Mutating an antibody Fv against a Nitrincola winged helix-turn-helix protein

The target, a winged helix-turn-helix domain-containing protein from Nitrincola (possibly a single domain of it): MTDTYHSTDLSLTAQRSRLLKHFVIIGHVSTIEARDELNIMHPAGRVMELRDAGFIIPMVWEWQDDHNGRPHKIGRYHYFGARACLRKRLAEVLA

The starting Fv: VH: EVQLQQSGAELVKPGASVKLSCKASGYTFTGFYMHWVKQRPGQGLEWIGLINPQFEVAYYNEKFKTRATLTVDKSSSTAYMQLSSLTSEDSAVYYCARRDPGTRYSYFDVWGTGTTVTVSS VL: QIVLTQSPALMAASPGEKVTITCSVSSSSRYSYLHWYQQKSETSPKPWIYGTSNLASGVPIRFSGSGSGTSYSLTISSLEAEDAATYYCQQYSYDPLTFGGGTKLEIK

The site centres on a helix ending in hydrophobic Val24, Ile25 and Ile26, followed closely by His28. Around it lie acidic Glu33, Asp36 and Glu37, strands carrying Glu62 and Arg76, an aromatic run from His78 to Phe80, and helical Arg87, Leu90 and Leu94. Antibody residues are marked heavy or light and numbered sequentially along each chain; unmarked residues are the target's.

Every structure here, and every gain, loss or tie, is computed rather than measured. Each variant is built on and compared with the incumbent, the best design so far.

We begin with heavy Ser106Asn + light Asp95Leu. The CDR-H3 serine hydrogen-bonds to the Ile26 backbone, and the CDR-L3 aspartate rests against Ile25. The variant is predicted to bind more weakly. Its placement on the target is uncertain, so contacts cannot explain why.

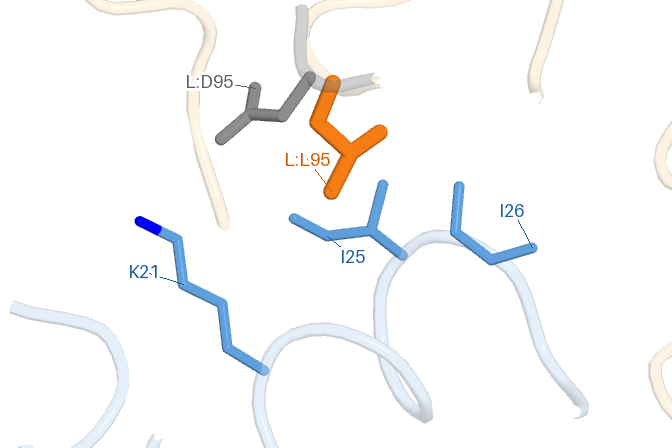
Light Asp95Leu near Ile25 and Ile26, with the old side chain gray, the new one orange and target residues blue. The close-ups each come from a single predicted structure, whose polar contacts are dashed; some don't hold up in repeat predictions, and the text doesn't count them.

Next is heavy Phe55Glu + heavy Arg99Leu + heavy Gly102Arg. The CDR-H2 phenylalanine lies against Gly81, Ala82 and Leu90, its backbone bonding to Arg87. In CDR-H3, the arginine hydrogen-bonds to the Val24 backbone and the glycine grazes His78 and Phe80. This scores below the incumbent, with no reliable complex to show which mutation is responsible.

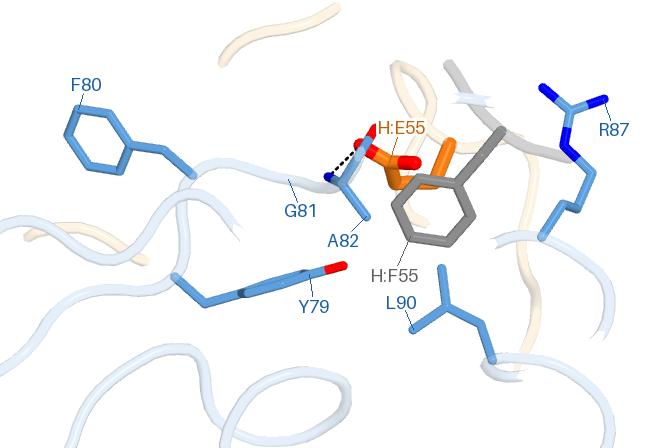
Heavy Phe55Glu with Tyr79, Ala82, Arg87 and Leu90.

Heavy Gly102Ile + light Tyr33Ser + light Tyr94Phe changes that glycine and two tyrosines in marginal contact, the first with His28 and the second with Tyr5, Ile26 and Glu37. The result is a large predicted loss. No dependable pose emerges, but peripheral positions are apparently not all free to change.

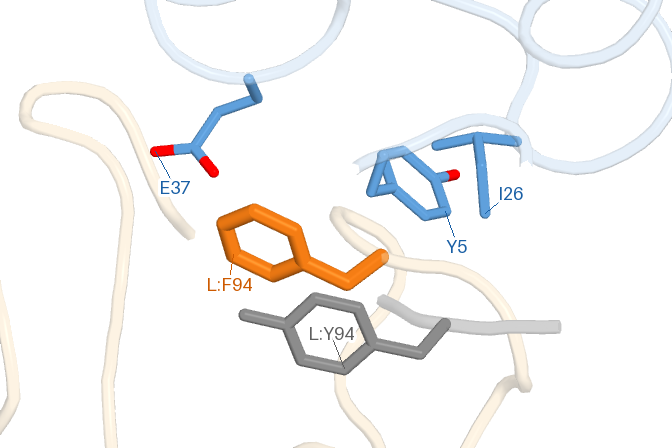
Light Tyr94Phe with Tyr5, Ile26 and Glu37.

Heavy Gly102Arg + light Tyr94Arg + light Asp95Leu revisits the glycine near Phe80, the tyrosine near Glu37 and the aspartate on Ile25. It scores about level with the incumbent, which stays. In a shifted pose, heavy Arg102 meets Phe80 and bonds through its backbone to His78, light Arg94 forms a salt bridge with Glu37, and light Leu95 covers Ile26. Heavy Phe55 loses Ala82 and Arg87, which may offset those additions.

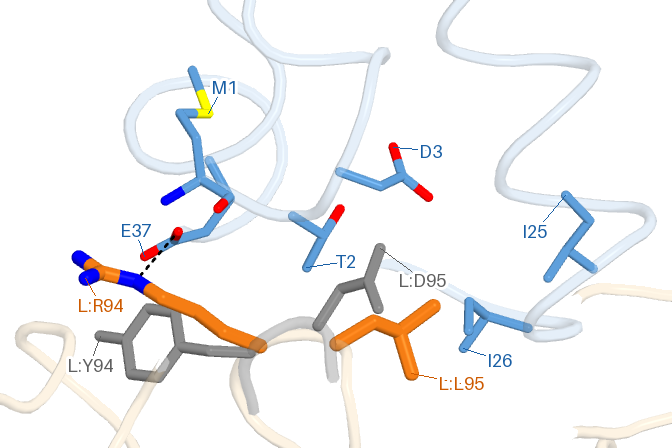
Light Asp95Leu + light Tyr94Arg with Ile25, Ile26 and Glu37.

Heavy Phe55Tyr + heavy Arg104Tyr + light Tyr92Glu replaces the phenylalanine on Leu90, a CDR-H3 arginine that bonds through its backbone to His28 and sits beside like-charged Arg76, and a CDR-L3 tyrosine that contacts Ile26 and the Ile25 backbone. It is a far poorer predicted binder. Putting a carboxylate beside the isoleucines could be costly, though without a trustworthy structure that is conjecture.

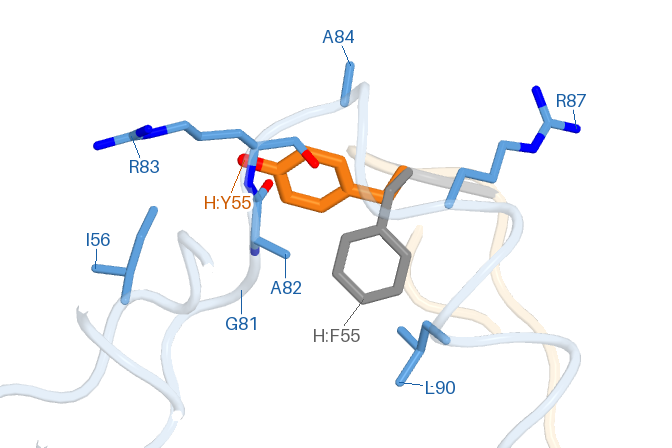
Heavy Phe55Tyr with Gly81, Ala82, Arg87 and Leu90.

Heavy Phe55Glu + heavy Ser106Asn + light Tyr94Arg alters the same phenylalanine, the serine bonded to Ile26 and the tyrosine skimming Glu37. It is predicted to bind far more tightly and becomes the incumbent. Heavy Glu55 hydrogen-bonds to Tyr79 and the Ala82 backbone while retaining Leu90 and Arg87. Heavy Asn106 keeps the Ile26 bond and adds one to His28, and light Arg94 pairs with Glu37 and leans on Tyr5. Better polar matching is the likely reason. Each mutation has already appeared in a variant that brings no gain, so the combination seems to matter.

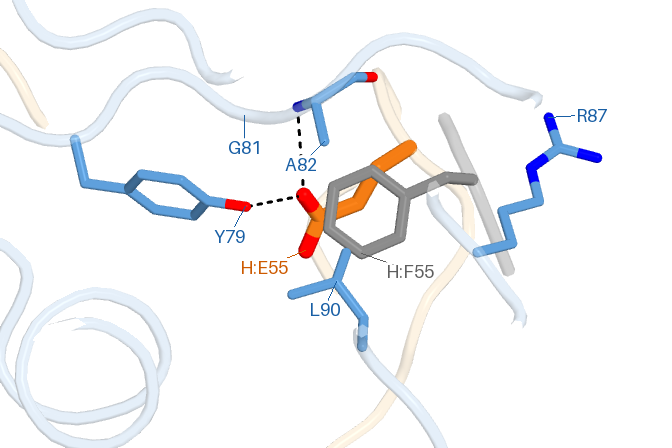
Heavy Phe55Glu with Tyr79, Gly81, Ala82, Arg87 and Leu90.

In heavy Gly102His + heavy Thr103Val + light Tyr31Leu, the glycine and threonine only brush the area around His78, while the CDR-L1 tyrosine lies across Ile32, Glu33, Asp36 and Glu37 and hydrogen-bonds to Asp36. The variant scores far below the incumbent. Heavy His102 reaches Phe80, but neither the valine nor the leucine holds a contact. Losing the tyrosine's ring and hydroxyl is plausibly the main cost.

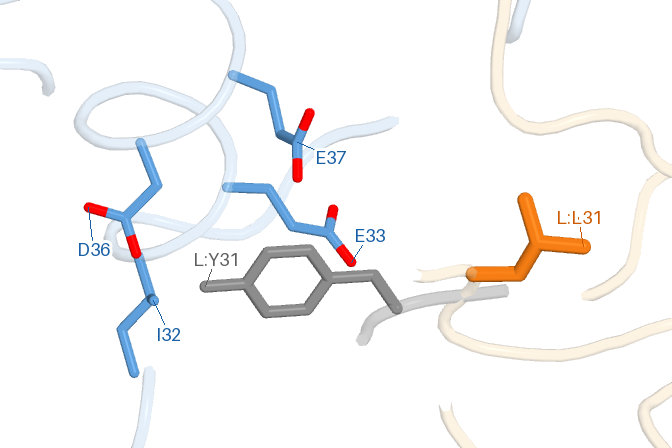
Light Tyr31Leu with Ile32, Glu33, Asp36 and Glu37.

Heavy Ala58Ser + heavy Gly102Arg + light Asp95Leu changes a CDR-H2 alanine just reaching Leu94, the glycine near Phe80 and the aspartate on Ile25. This is a predicted gain, and all three carry forward. The serine has no lasting contact, the arginine lies on Phe80, and the leucine meets Tyr5 and Ile26. The pose shifts, bringing heavy Tyr33 onto the Phe23 and Val24 backbones while heavy Glu55 gives up its bonds to Ala82 and Arg87. Added nonpolar contact probably helps in this background.

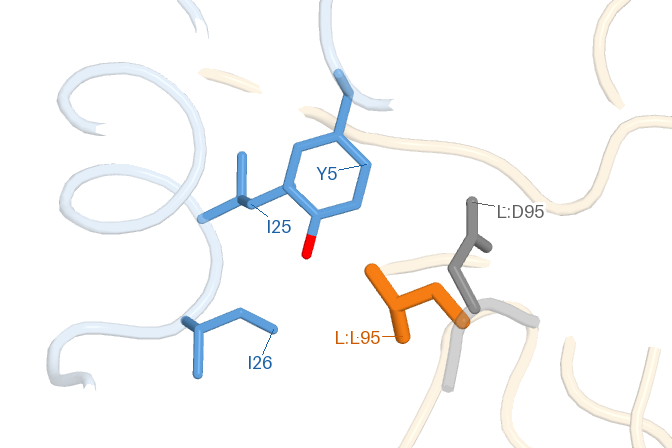
Light Asp95Leu with Tyr5, Ile25 and Ile26.

Now take heavy Tyr33His + light Arg30Tyr + light Tyr33Arg. The heavy tyrosine, in CDR-H1, covers Val24 through Ile26 besides making those backbone bonds; light Arg30 pairs with Asp36, and light Tyr33 skims Gln64. Predicted binding is much weaker. The histidine holds only Ile25, light Tyr30 trades the salt bridge for contact with Ile32, Asp65 and Asp66, and light Arg33 hardly reaches Trp63. Reduced helix coverage and the missing charge pair may both contribute.

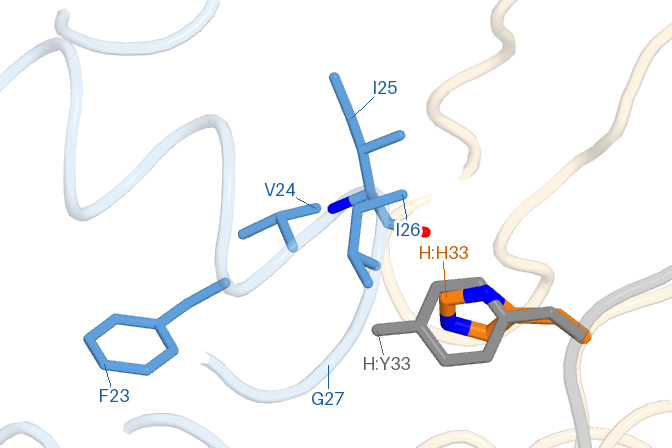
Heavy Tyr33His with Phe23 through Gly27.

Heavy Tyr33Asn + heavy Arg102Gly + light Leu95Asp swaps the same helix-covering tyrosine and reverts the arginine on Phe80 and the leucine on Tyr5 and Ile26. A large predicted loss follows. The pose moves, leaving the asparagine and glycine with glancing contacts and the aspartate with nothing steady. These smaller residues presumably leave hydrophobic target surface uncovered.

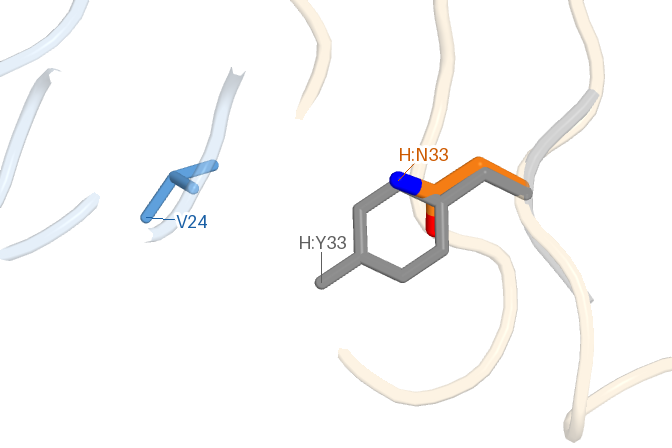
Heavy Tyr33Asn with Val24.

With heavy Arg99Tyr + light Tyr33Phe + light Arg94Asp, the outgoing residues are an arginine now bonded to the Ile25 and Ile26 backbones, the tyrosine near Gln64, and the partner of Glu37. The variant is a far poorer predicted binder. Heavy Tyr99 keeps only Ile26, and neither new light residue engages. An aspartate would be expected to repel Glu37, making the charge reversal a likely contributor.

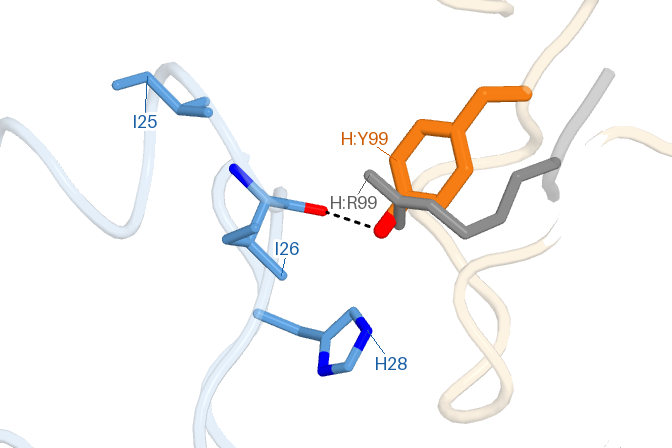
Heavy Arg99Tyr with Ile25, Ile26 and His28.

Heavy Leu50Met + light Arg94His changes a CDR-H2 leucine on Ile25 and, again, the arginine paired with Glu37. It scores below the incumbent. Methionine still touches Ile25, whereas histidine settles on Tyr5 with no salt bridge. That suggests the charge pair matters, although heavy Tyr33 also loses its hold on Phe23 and Ile26.

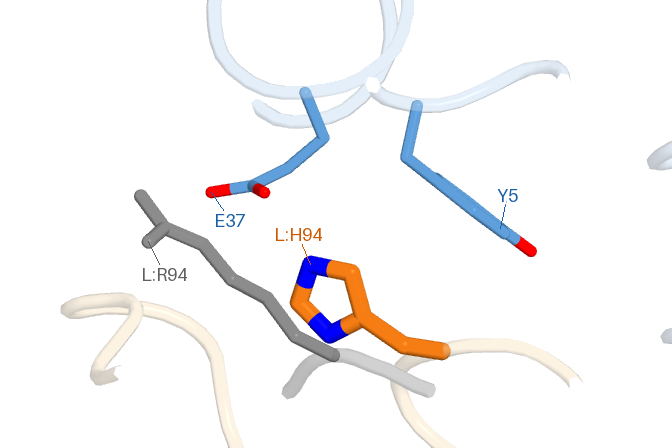
Light Arg94His with Tyr5 and Glu37.

In heavy Thr103Tyr + heavy Arg104Asp + light Leu95Phe, the threonine's backbone bonds to His28, the arginine now pairs with Glu62 and contacts Arg76 and the Trp63 backbone, and the leucine sits on Tyr5 and Ile26. The variant is predicted to bind far more weakly. It cannot be placed reliably, so repulsion between the aspartate and Glu62, or crowding by the new rings, is only a guess.

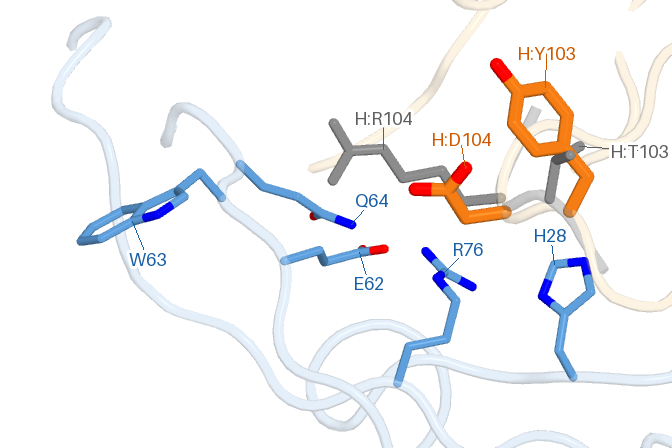
Heavy Arg104Asp + heavy Thr103Tyr with His28, Glu62, Trp63 and Arg76.

Heavy Arg99Ile + light Tyr33Pro replaces the arginine bonded to the Ile25 and Ile26 backbones and the tyrosine beside Gln64. The predicted loss is large. There is no credible pose to inspect, but an isoleucine side chain cannot donate those hydrogen bonds, and proline might distort CDR-L1.

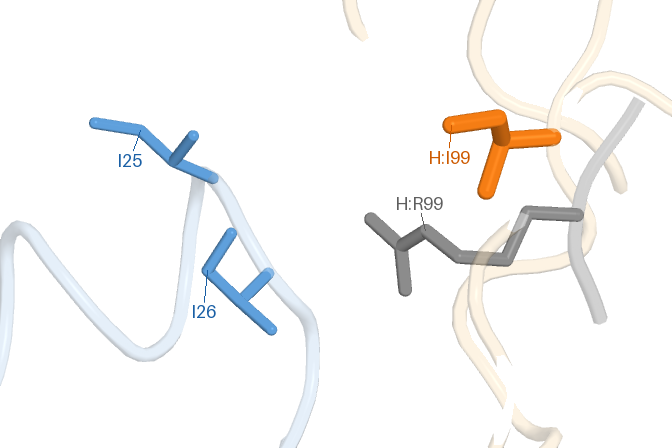
Heavy Arg99Ile with Ile25 and Ile26.

Heavy Val57Leu + heavy Arg102His changes a CDR-H2 valine touching Val24 and Leu94 and the arginine on Phe80. It scores above the incumbent and replaces it. The longer leucine adds Leu90, while the histidine lies against both His78 and Phe80 and hydrogen-bonds to His78. Heavy Glu55 regains its Ala82 bond, though heavy Tyr33 lets go of Phe23 and Ile26. Either mutation could be improving the fit, and the earlier loss with heavy His102 probably reflects its companions.

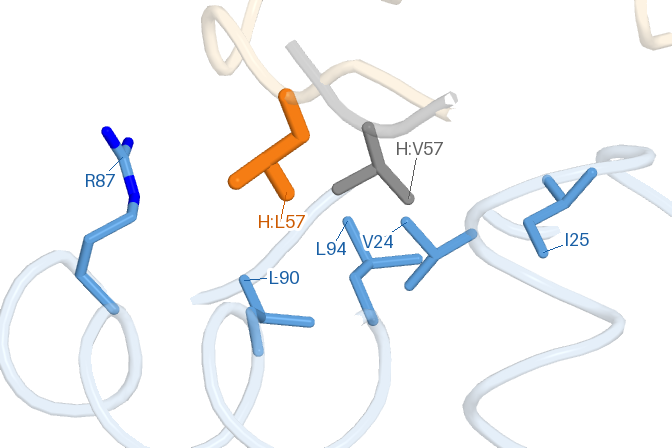
Heavy Val57Leu with Val24, Leu90 and Leu94.

Heavy Tyr33Arg + light Tyr92Asp replaces one tyrosine that covers Val24 and Ile25 and bonds to the Val24 backbone, and another resting on Ile26. This is a poorer predicted binder. The arginine bonds to the backbones of Phe23, Val24 and Ile25, but the aspartate finds no stable partner and heavy Leu57 leaves Leu90. The extra hydrogen bonds apparently do not repay the lost packing.

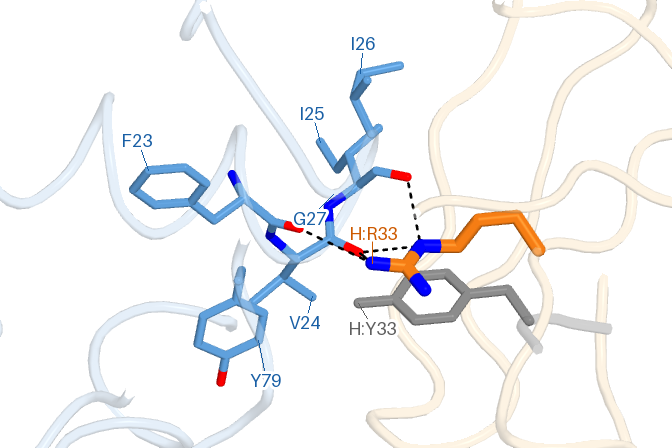
Heavy Tyr33Arg with Phe23 through Gly27 and Tyr79.

The best design overall carries heavy Phe55Glu + Val57Leu + Ala58Ser + Gly102His + Ser106Asn and light Tyr94Arg + Asp95Leu. It is predicted to bind far more tightly than the start, with a confidently modelled interface.

Its sequence: VH: EVQLQQSGAELVKPGASVKLSCKASGYTFTGFYMHWVKQRPGQGLEWIGLINPQEELSYYNEKFKTRATLTVDKSSSTAYMQLSSLTSEDSAVYYCARRDPHTRYNYFDVWGTGTTVTVSS VL: QIVLTQSPALMAASPGEKVTITCSVSSSSRYSYLHWYQQKSETSPKPWIYGTSNLASGVPIRFSGSGSGTSYSLTISSLEAEDAATYYCQQYSRLPLTFGGGTKLEIK

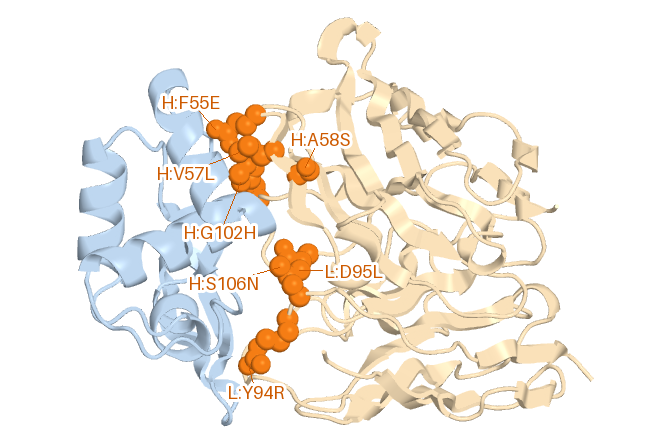
The whole final complex, target pale blue and antibody pale orange, with side chains that differ from the start as orange spheres.

Because mutations always come in groups here, preferences at single positions remain inferences. At Val24 to Ile26, the predictions favor aromatic and aliphatic cover from heavy Tyr33, heavy Tyr59, light Tyr92 and light Leu95, with heavy Leu57 extending it to Leu90 and Leu94. The backbone at that helix end suits hydrogen-bond donors such as heavy Arg99 and heavy Tyr33.

Around this centre, they favor matched polar partners: heavy Glu55 for Tyr79 and the Ala82 backbone, heavy His102 for His78 and Phe80, heavy Asn106 for His28, and light Tyr31 along the acidic helix. Target carboxylates suit arginines, with light Arg30 at Asp36, light Arg94 at Glu37 and heavy Arg104 at Glu62. The predictions argue against shrinking the well-packed tyrosines, giving up those salt bridges, or placing acids beside the central isoleucines or the target's own acids.